# Fitting a minibinder to a SUKH-3 immunity protein

How can a small protein grip a surface where greasy side chains lie among hydroxyls and charges? Burying the greasy ones is favorable, but any polar group covered along the way gives up water and needs a new partner. This is the problem posed by the strands and loops of our target, a SUKH-3 immunity protein from a Micromonospora toxin-antitoxin system.

Target sequence: MDPARALTPEQLVGLTGKLAGLRWSWSVAELDRALTELGWSVAAGPTRSGVVLRVGLAPVTDYAELSFSGPAATVLSAMVTAGAVGESEEAVAFRRDAFATAVRAVGAVLGAPADRRPGPAPEVRWAAASGILRVRDGGVFVELALLSPEYATSLDEEVARLADSAAEPSVDEEEW

Starting binder, 63 residues: MEFFYGGNRYHYKAQVIIEKAQGNNEEAIKLLEELLEEMDDDEDLGQAIVELYIEELKEKLKQ

Co-folded model of the target and the binder:
């Protein structure tokens, strides 16, 4: 009985303003200052791999996640949808509509996106003060995330590597 | 390598479990505790997420 729900355009505009305006080196040592600027608190952790933040985005979720790689944070991710998981036509349509709404709301704040990536997991990216703001329909929920420049580069390199591997013939593995 | 999903994978998994339990918070807690038992020790952020959902459900049962 949990209804599908999404962040409202007003919530998305506010979240976009906070994430896009955050000035941060991505150093975990500066986490407390970044959270104070966002007005957020720790809900769980920190652990070695990250921290759960309390962000108060009811009715979707109270939480967002911030991932670490050693002394650096890499991605701050918030769910835009909840209760619309799975592959039913209704769930898929709900997420697609929420994705479009989120793209428009972020665009109302930041203007034209820097990058659009269509496909089965579509995403749109904008430049932000400290990294890259991304809206993505990942196939199970719609996500708004702030990515460090280093993490965004790593993702793009991995995608390129996978595409390269799929294109390569495996007929002559021992080149003599 | 899981840098596409991070801790959100477990946020999603927890929500699926809670939906399957259809408002039976005791059953949801049991299933979430089973998820914790299956997770690798190095999935510490995901474990923290699942534990938060368990704590919230336990708090609802006290009301």

All structures and binding effects here are computed, and none has been measured. Each mutant is made from the best design so far and compared with it, and its changes carry forward only where stated. Changed positions always belong to the binder.

## E to K at position 56

Binder E56, in helix 3, hydrogen-bonds to target Y63 and rests against it. How does predicted binding shift, if at all, when the charge is reversed?

Result: It doesn't shift appreciably. Lysine still rests on Y63 without the hydrogen bond, which suggests that this bond is dispensable.

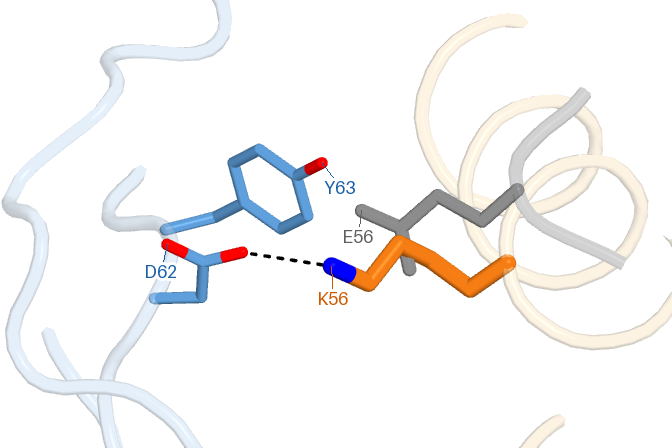
E to K at position 56 near target D62 and Y63, with the old side chain gray, the new one orange and target residues blue. In every panel, a dashed line is a polar contact in that particular model; the text goes by what most predictions agree on, which may be fewer bonds.

## N to Q at position 8, D to N at 42, L to W at 45

Binder loop residue N8 touches target E65 and F141 and hydrogen-bonds to S77. Binder D42 grazes target R48 and S49, while L45, in helix 3, lies against target S49, G50 and V51. What is the predicted binding outcome?

Result: A reduction. The mutant has no reliable pose. Tryptophan may be too bulky here, but the three changes cannot be separated.

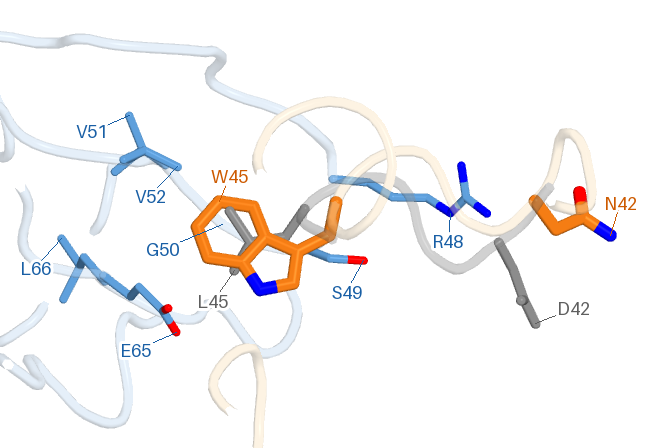
L to W at position 45 and D to N at 42, near target R48 to V52.

## F to V at position 4

Binder loop residue F4 touches target V159, and its backbone hydrogen-bonds to R136. Does predicted binding go up, go down or stay flat?

Result: Flat. Valine keeps the backbone bond but loses V159, and binder K60 gains a salt bridge with target D2. The ring seems to contribute little in this pose.

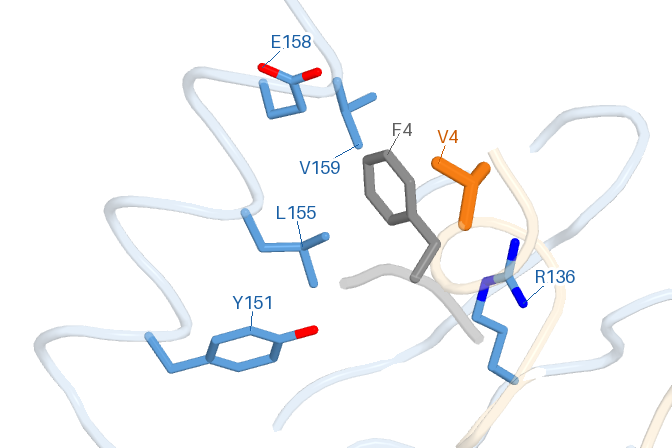
F to V at position 4, near target R136, L155 and V159.

## M to H at position 1, D to N at 42, L to F at 52

Binder M1 has no lasting contact, and D42 only grazes the target. Binder L52, in helix 3, sits against target A43, A44, V52 and Y63. Is this mutant predicted to lose affinity?

Result: Yes, affinity is lost. Phenylalanine keeps the other partners but misses V52. A rigid ring may fit less well than leucine, though the accompanying changes could also matter.

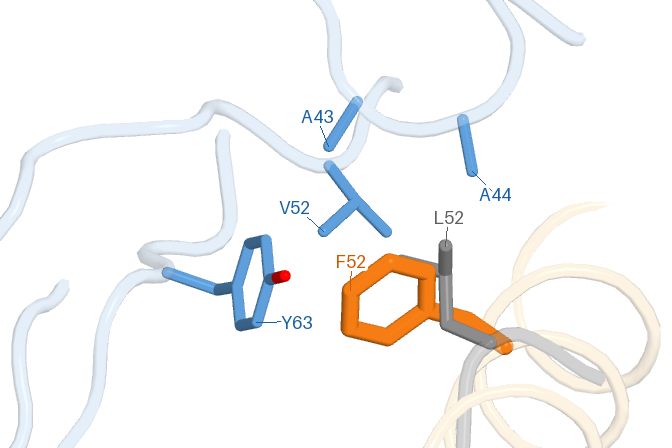
L to F at position 52, near target A43, A44, V52 and Y63.

## D to Q at position 44, L to V at 45, E to I at 56

Binder D44, in helix 3, hydrogen-bonds to target T47, S49 and the backbone of R48 and S49. Binder L45 covers target S49 to V51, and E56 bonds to target Y63. Which way does predicted binding shift?

Result: It shifts sharply downward, and no dependable pose emerges. Disturbing the neighboring polar and greasy contacts at 44 and 45 together is a plausible cause.

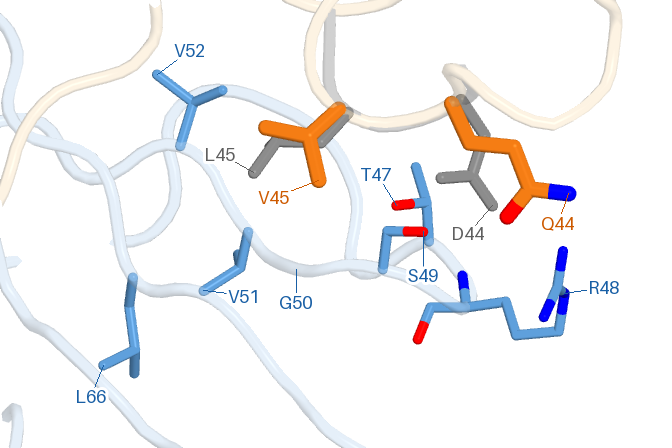
L to V at position 45 and D to Q at 44, laid onto the earlier pose near target T47 to V52.

## F to P at position 3, G to V at 7, A to S at 48

Binder F3 makes no steady contact. Binder G7 just brushes target E65, and A48 brushes target A44 and T47. What outcome is predicted for binding?

Result: No meaningful shift. Valine reaches target M79, F141 and E143, and binder G6 gains a backbone bond to target S77. These added contacts bring no evident net benefit.

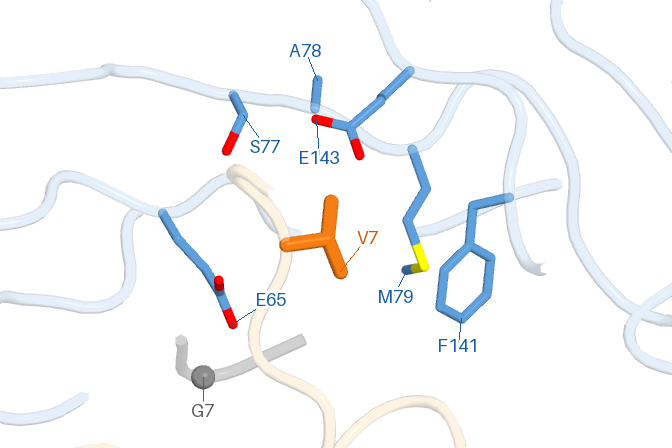
G to V at position 7 near target M79, F141 and E143, with the old binder laid onto the new pose.

## Y to R at position 12, Q to E at 15, Y to F at 53

Binder Y12, in helix 1, lies on target V85, V140 and F141. Binder Q15 skims target M79 and A82, and Y53 has no steady partner. Up, down or flat for predicted binding?

Result: Flat. Arginine instead touches target M79 and A82 and bonds to the backbone of V60 and T81, perhaps compensating for the greasy patch it leaves.

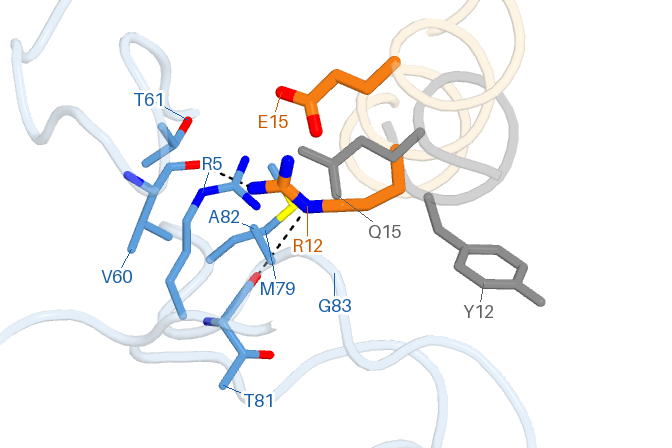
Y to R at position 12 and Q to E at 15, near target V60, M79, T81 and A82.

## Y to M at position 12

Here the binder's ring on target V85, V140 and F141 gives way to a flexible, nonpolar chain. Does predicted affinity fall?

Result: No, affinity is preserved. Methionine touches target V140, F141 and W176, so an aromatic ring appears optional.

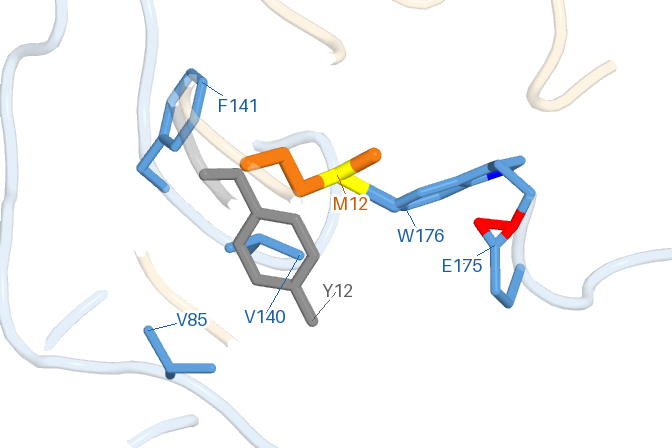
Y to M at position 12, near target V85, V140, F141 and W176.

## L to Y at position 45

Binder L45 fits against target S49, G50 and V51. How does predicted binding shift with a ring in its place?

Result: It shifts far downward, with no trustworthy pose. This single change suggests that the spot cannot accommodate tyrosine's bulk or its hydroxyl.

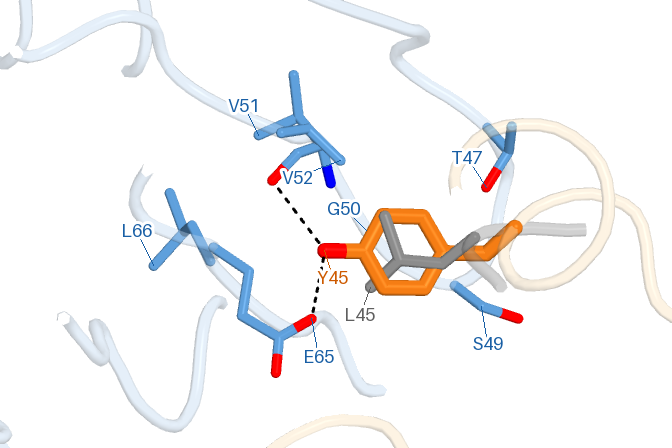
L to Y at position 45, near target S49 to V52 and E65.

## I to R at position 49

Binder I49, in helix 3, touches target V52 and E65. What is the predicted outcome of placing a positive charge here?

Result: An improvement, and this mutant becomes the best design so far. Arginine keeps the V52 contact and forms a salt bridge with E65. It probably suits both neighbors, offering a hydrocarbon stem to the valine and a charged tip to the acid.

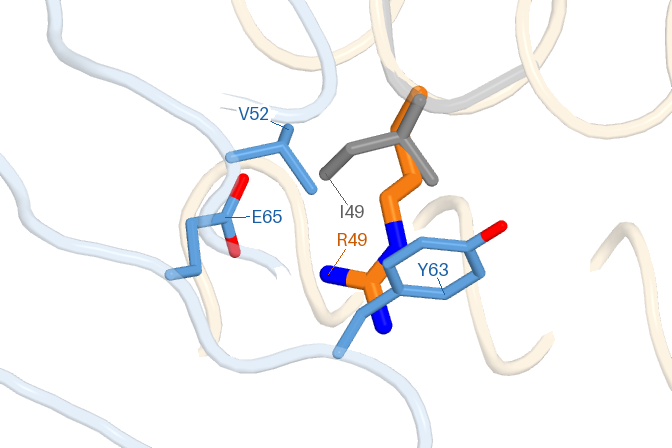
I to R at position 49, near target V52, Y63 and E65.

## M to N at position 1, F to Y at 4, G to P at 7

In the current design, binder M1 has no steady partner, F4 touches target L155, and G7 grazes target E65. Is predicted binding up, down or flat?

Result: Up, and all three changes carry forward. The pose shifts, placing binder Y4 on target V140 and F141 and binder P7 on target S77. Binder N8 adds a bond to the S77 backbone. Proline may stiffen the loop usefully, but no change is tested alone.

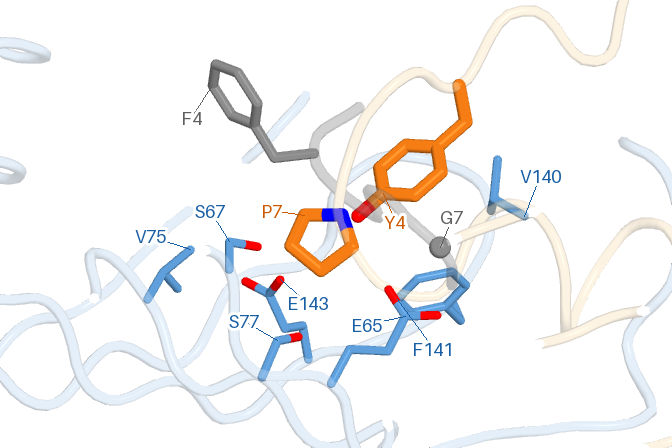
F to Y at position 4 and G to P at 7 near target S77, V140 and F141, with the old binder laid onto the new pose.

## D to H at position 44, Y to I at 53, E to Q at 56

Binder D44 now supplements its hydrogen bonds with a salt bridge to target R48. Binder Y53 and E56 both touch target Y63. Is a loss of affinity predicted?

Result: Yes, affinity is lost. Histidine touches T47 and bonds to R48, but lacks aspartate's network. Isoleucine leaves Y63, while glutamine stays bonded to it. The missing carboxylate at 44 is a likely contributor.

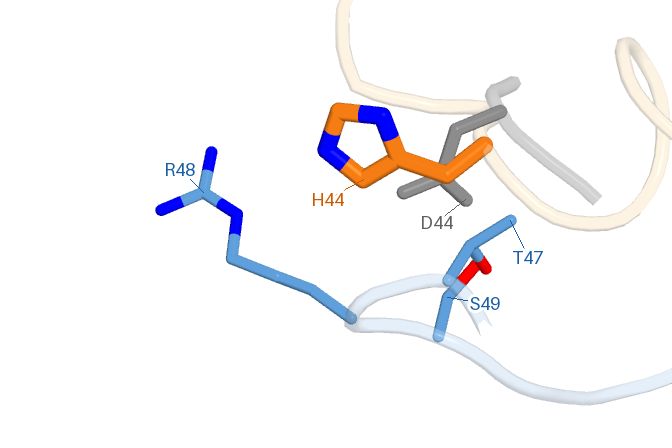
D to H at position 44, near target T47, R48 and S49.

## H to R at position 11

Binder H11, in helix 1, rests on target M79, with acidic target residues nearby. How does predicted binding respond?

Result: It shifts downward. Arginine forms salt bridges with target E65 and E143 and bonds to S77, but the pose moves, and binder Y4 and P7 lose their hold on target V140, F141 and S77. The new bonds apparently cannot repay what is displaced.

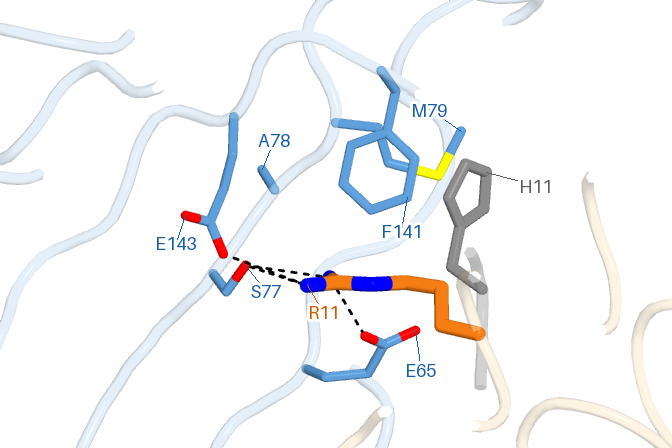
H to R at position 11 near target E65, S77 and E143, with the old binder laid onto the new pose.

## Q to W at position 15, D to Y at 44, Y to W at 53

Binder Q15 skims target D2 and R5, D44 holds the target's T47 to S49 loop, and Y53 touches target Y63. What binding outcome is predicted?

Result: A large reduction. In a shifted pose, binder W15 reaches target M79 and F141, while W53 finds no steady partner. Tyrosine lies along the loop without the salt bridge and with a sparser bonding network, which may account for part of the loss.

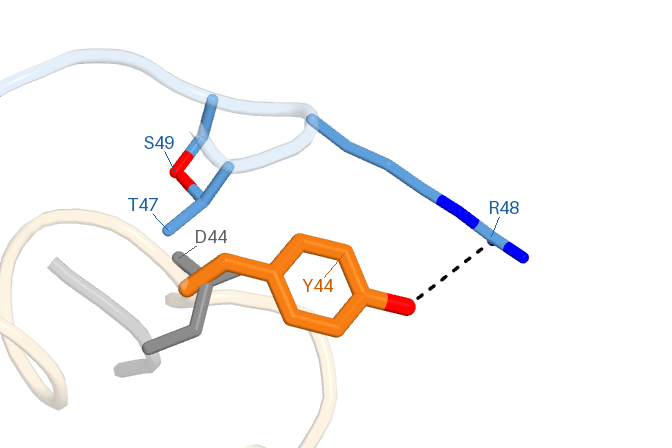
D to Y at position 44, near target T47, R48 and S49.

## N to R at position 8, H to R at 11, Y to F at 12

Binder N8 hydrogen-bonds to target E65 through its backbone and also bonds to S77. Binder H11 touches target M79, and Y12 covers target V85 and V140. Up, down or flat in the prediction?

Result: Down. The pose moves and both arginines pair with target E143, but binder R8 loses asparagine's bonds and approaches the like charge of target R134. Phenylalanine touches target V140 and F141. Since R11 alone is unfavorable, the other changes are hard to judge.

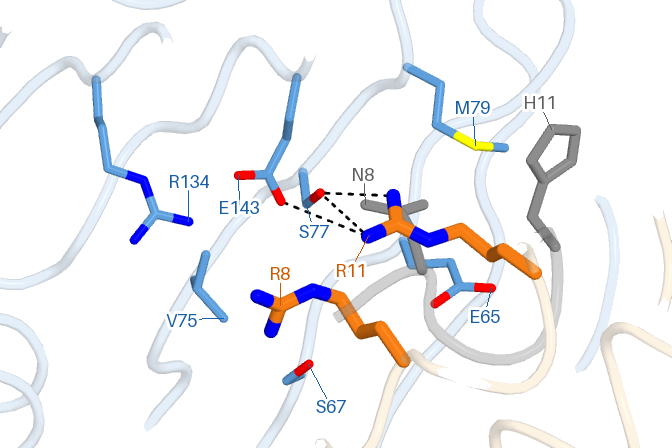
N to R at position 8 and H to R at 11 near target S77, R134 and E143, with the old binder laid onto the new pose.

## L to G at position 45

Binder L45 now touches target E65 as well as S49 to V51. Does removing its side chain cost predicted affinity?

Result: Yes, a great deal, and no reliable pose remains. Glycine probably leaves a gap and may loosen the helix. Together with the tyrosine mutant, this points to a need for leucine's particular size and shape.

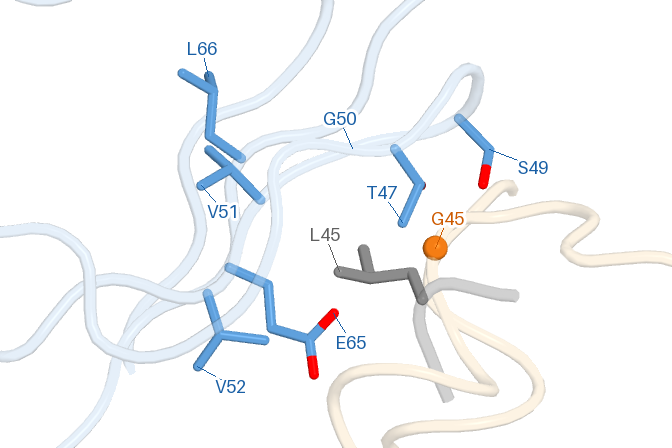
L to G at position 45, near target S49 to V52 and E65.

## P to E at position 7, N to Y at 8, A to V at 48

Binder P7 rests on target S77, N8 bonds to target E65 and S77, and A48 brushes target A44 and T47. Where does predicted binding move?

Result: Downward. Valine makes fuller contact, but the pose shifts. Glutamate only grazes target E65, tyrosine bonds to E143 instead, and binder Y4 leaves target V140 and F141. The loop's overall fit seems to be disrupted.

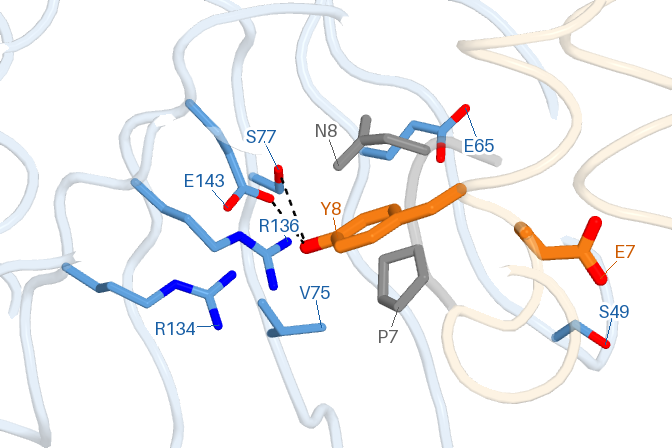
N to Y at position 8 and P to E at 7 near target E65, S77 and E143, with the old binder laid onto the new pose.

## Y to F at position 12, V to R at 16, Q to K at 22

Binder Y12 covers target V85 and V140, while V16 and Q22 have no steady partners. What is the predicted outcome for binding?

Result: An improvement, making this the best design so far. Phenylalanine spans target M79, V85, V140 and F141, perhaps settling in more easily without a hydroxyl. Neither new positive residue makes steady contact, but they could help at a distance on this acidic target, so the credit stays uncertain.

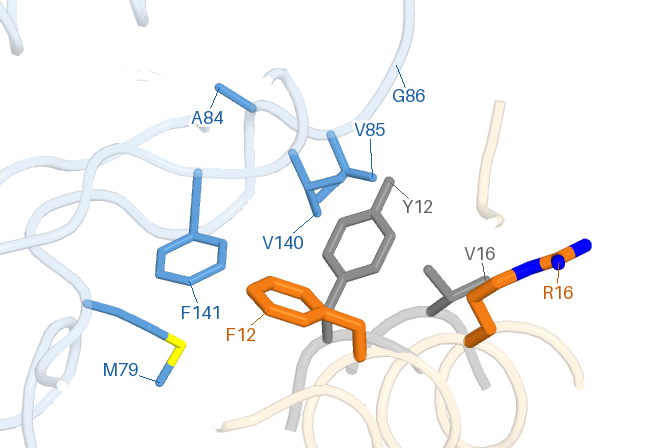
Y to F at position 12 and V to R at 16, near target M79, V85, V140 and F141.

## N to E at position 8, Q to F at 15, E to D at 19

Binder N8 bonds to target E65 and S77, Q15 has no steady contact, and E19 lies near the like charge of target D2. Is predicted binding up, down or flat?

Result: Far down. The pose shifts, with binder F15 on the target's greasy patch and D19 on target V85. Binder E8 loses asparagine's bonds and sits near target E143, where repulsion plausibly adds to the cost.

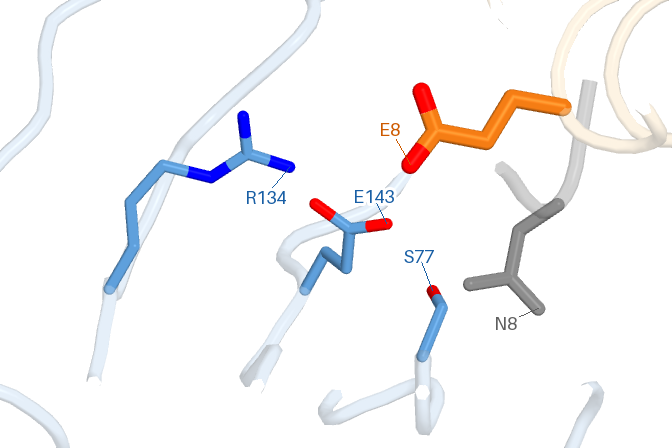
N to E at position 8 near target S77, R134 and E143, with the old binder laid onto the new pose.

## The resulting design

The overall best has a confidently modelled interface and is predicted to bind far better than the start. It carries I to R at position 49, then M to N at 1, F to Y at 4 and G to P at 7, and finally Y to F at 12, V to R at 16 and Q to K at 22.

Final sequence: NEFYYGPNRYHFKAQRIIEKAKGNNEEAIKLLEELLEEMDDDEDLGQARVELYIEELKEKLKQ

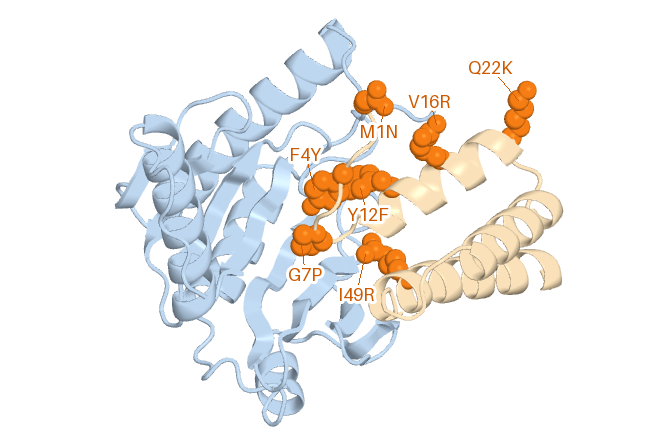
The final complex, with the target pale blue, the binder pale orange and side chains that differ from the start as orange spheres.

## What this target wants from a binder

On binder helix 3, the predictions favor leucine at 45 against target S49 to V51, and arginine at 49 spanning target V52 and E65. Single changes support both. Evidence from combined changes also favors aspartate at 44 for the target's T47 to S49 loop and leucine at 52 against target A43 and Y63.

Nearer the binder's N-terminus, they favor a small, neutral hydrogen-bonding side chain, asparagine, at 8 for target S77, with proline beside it at 7. Tyrosine at 4 and phenylalanine at 12 cover the greasy patch around target V140 and F141, although these preferences also come from combined changes. Positions 12 and 56 tolerate some variety.

The predictions argue against tyrosine or glycine at 45, arginine at 11, and probably larger or charged side chains at 8 or any loss of aspartate at 44. Extra contacts offer no assurance of better predicted binding, especially when they displace ones the binder already makes.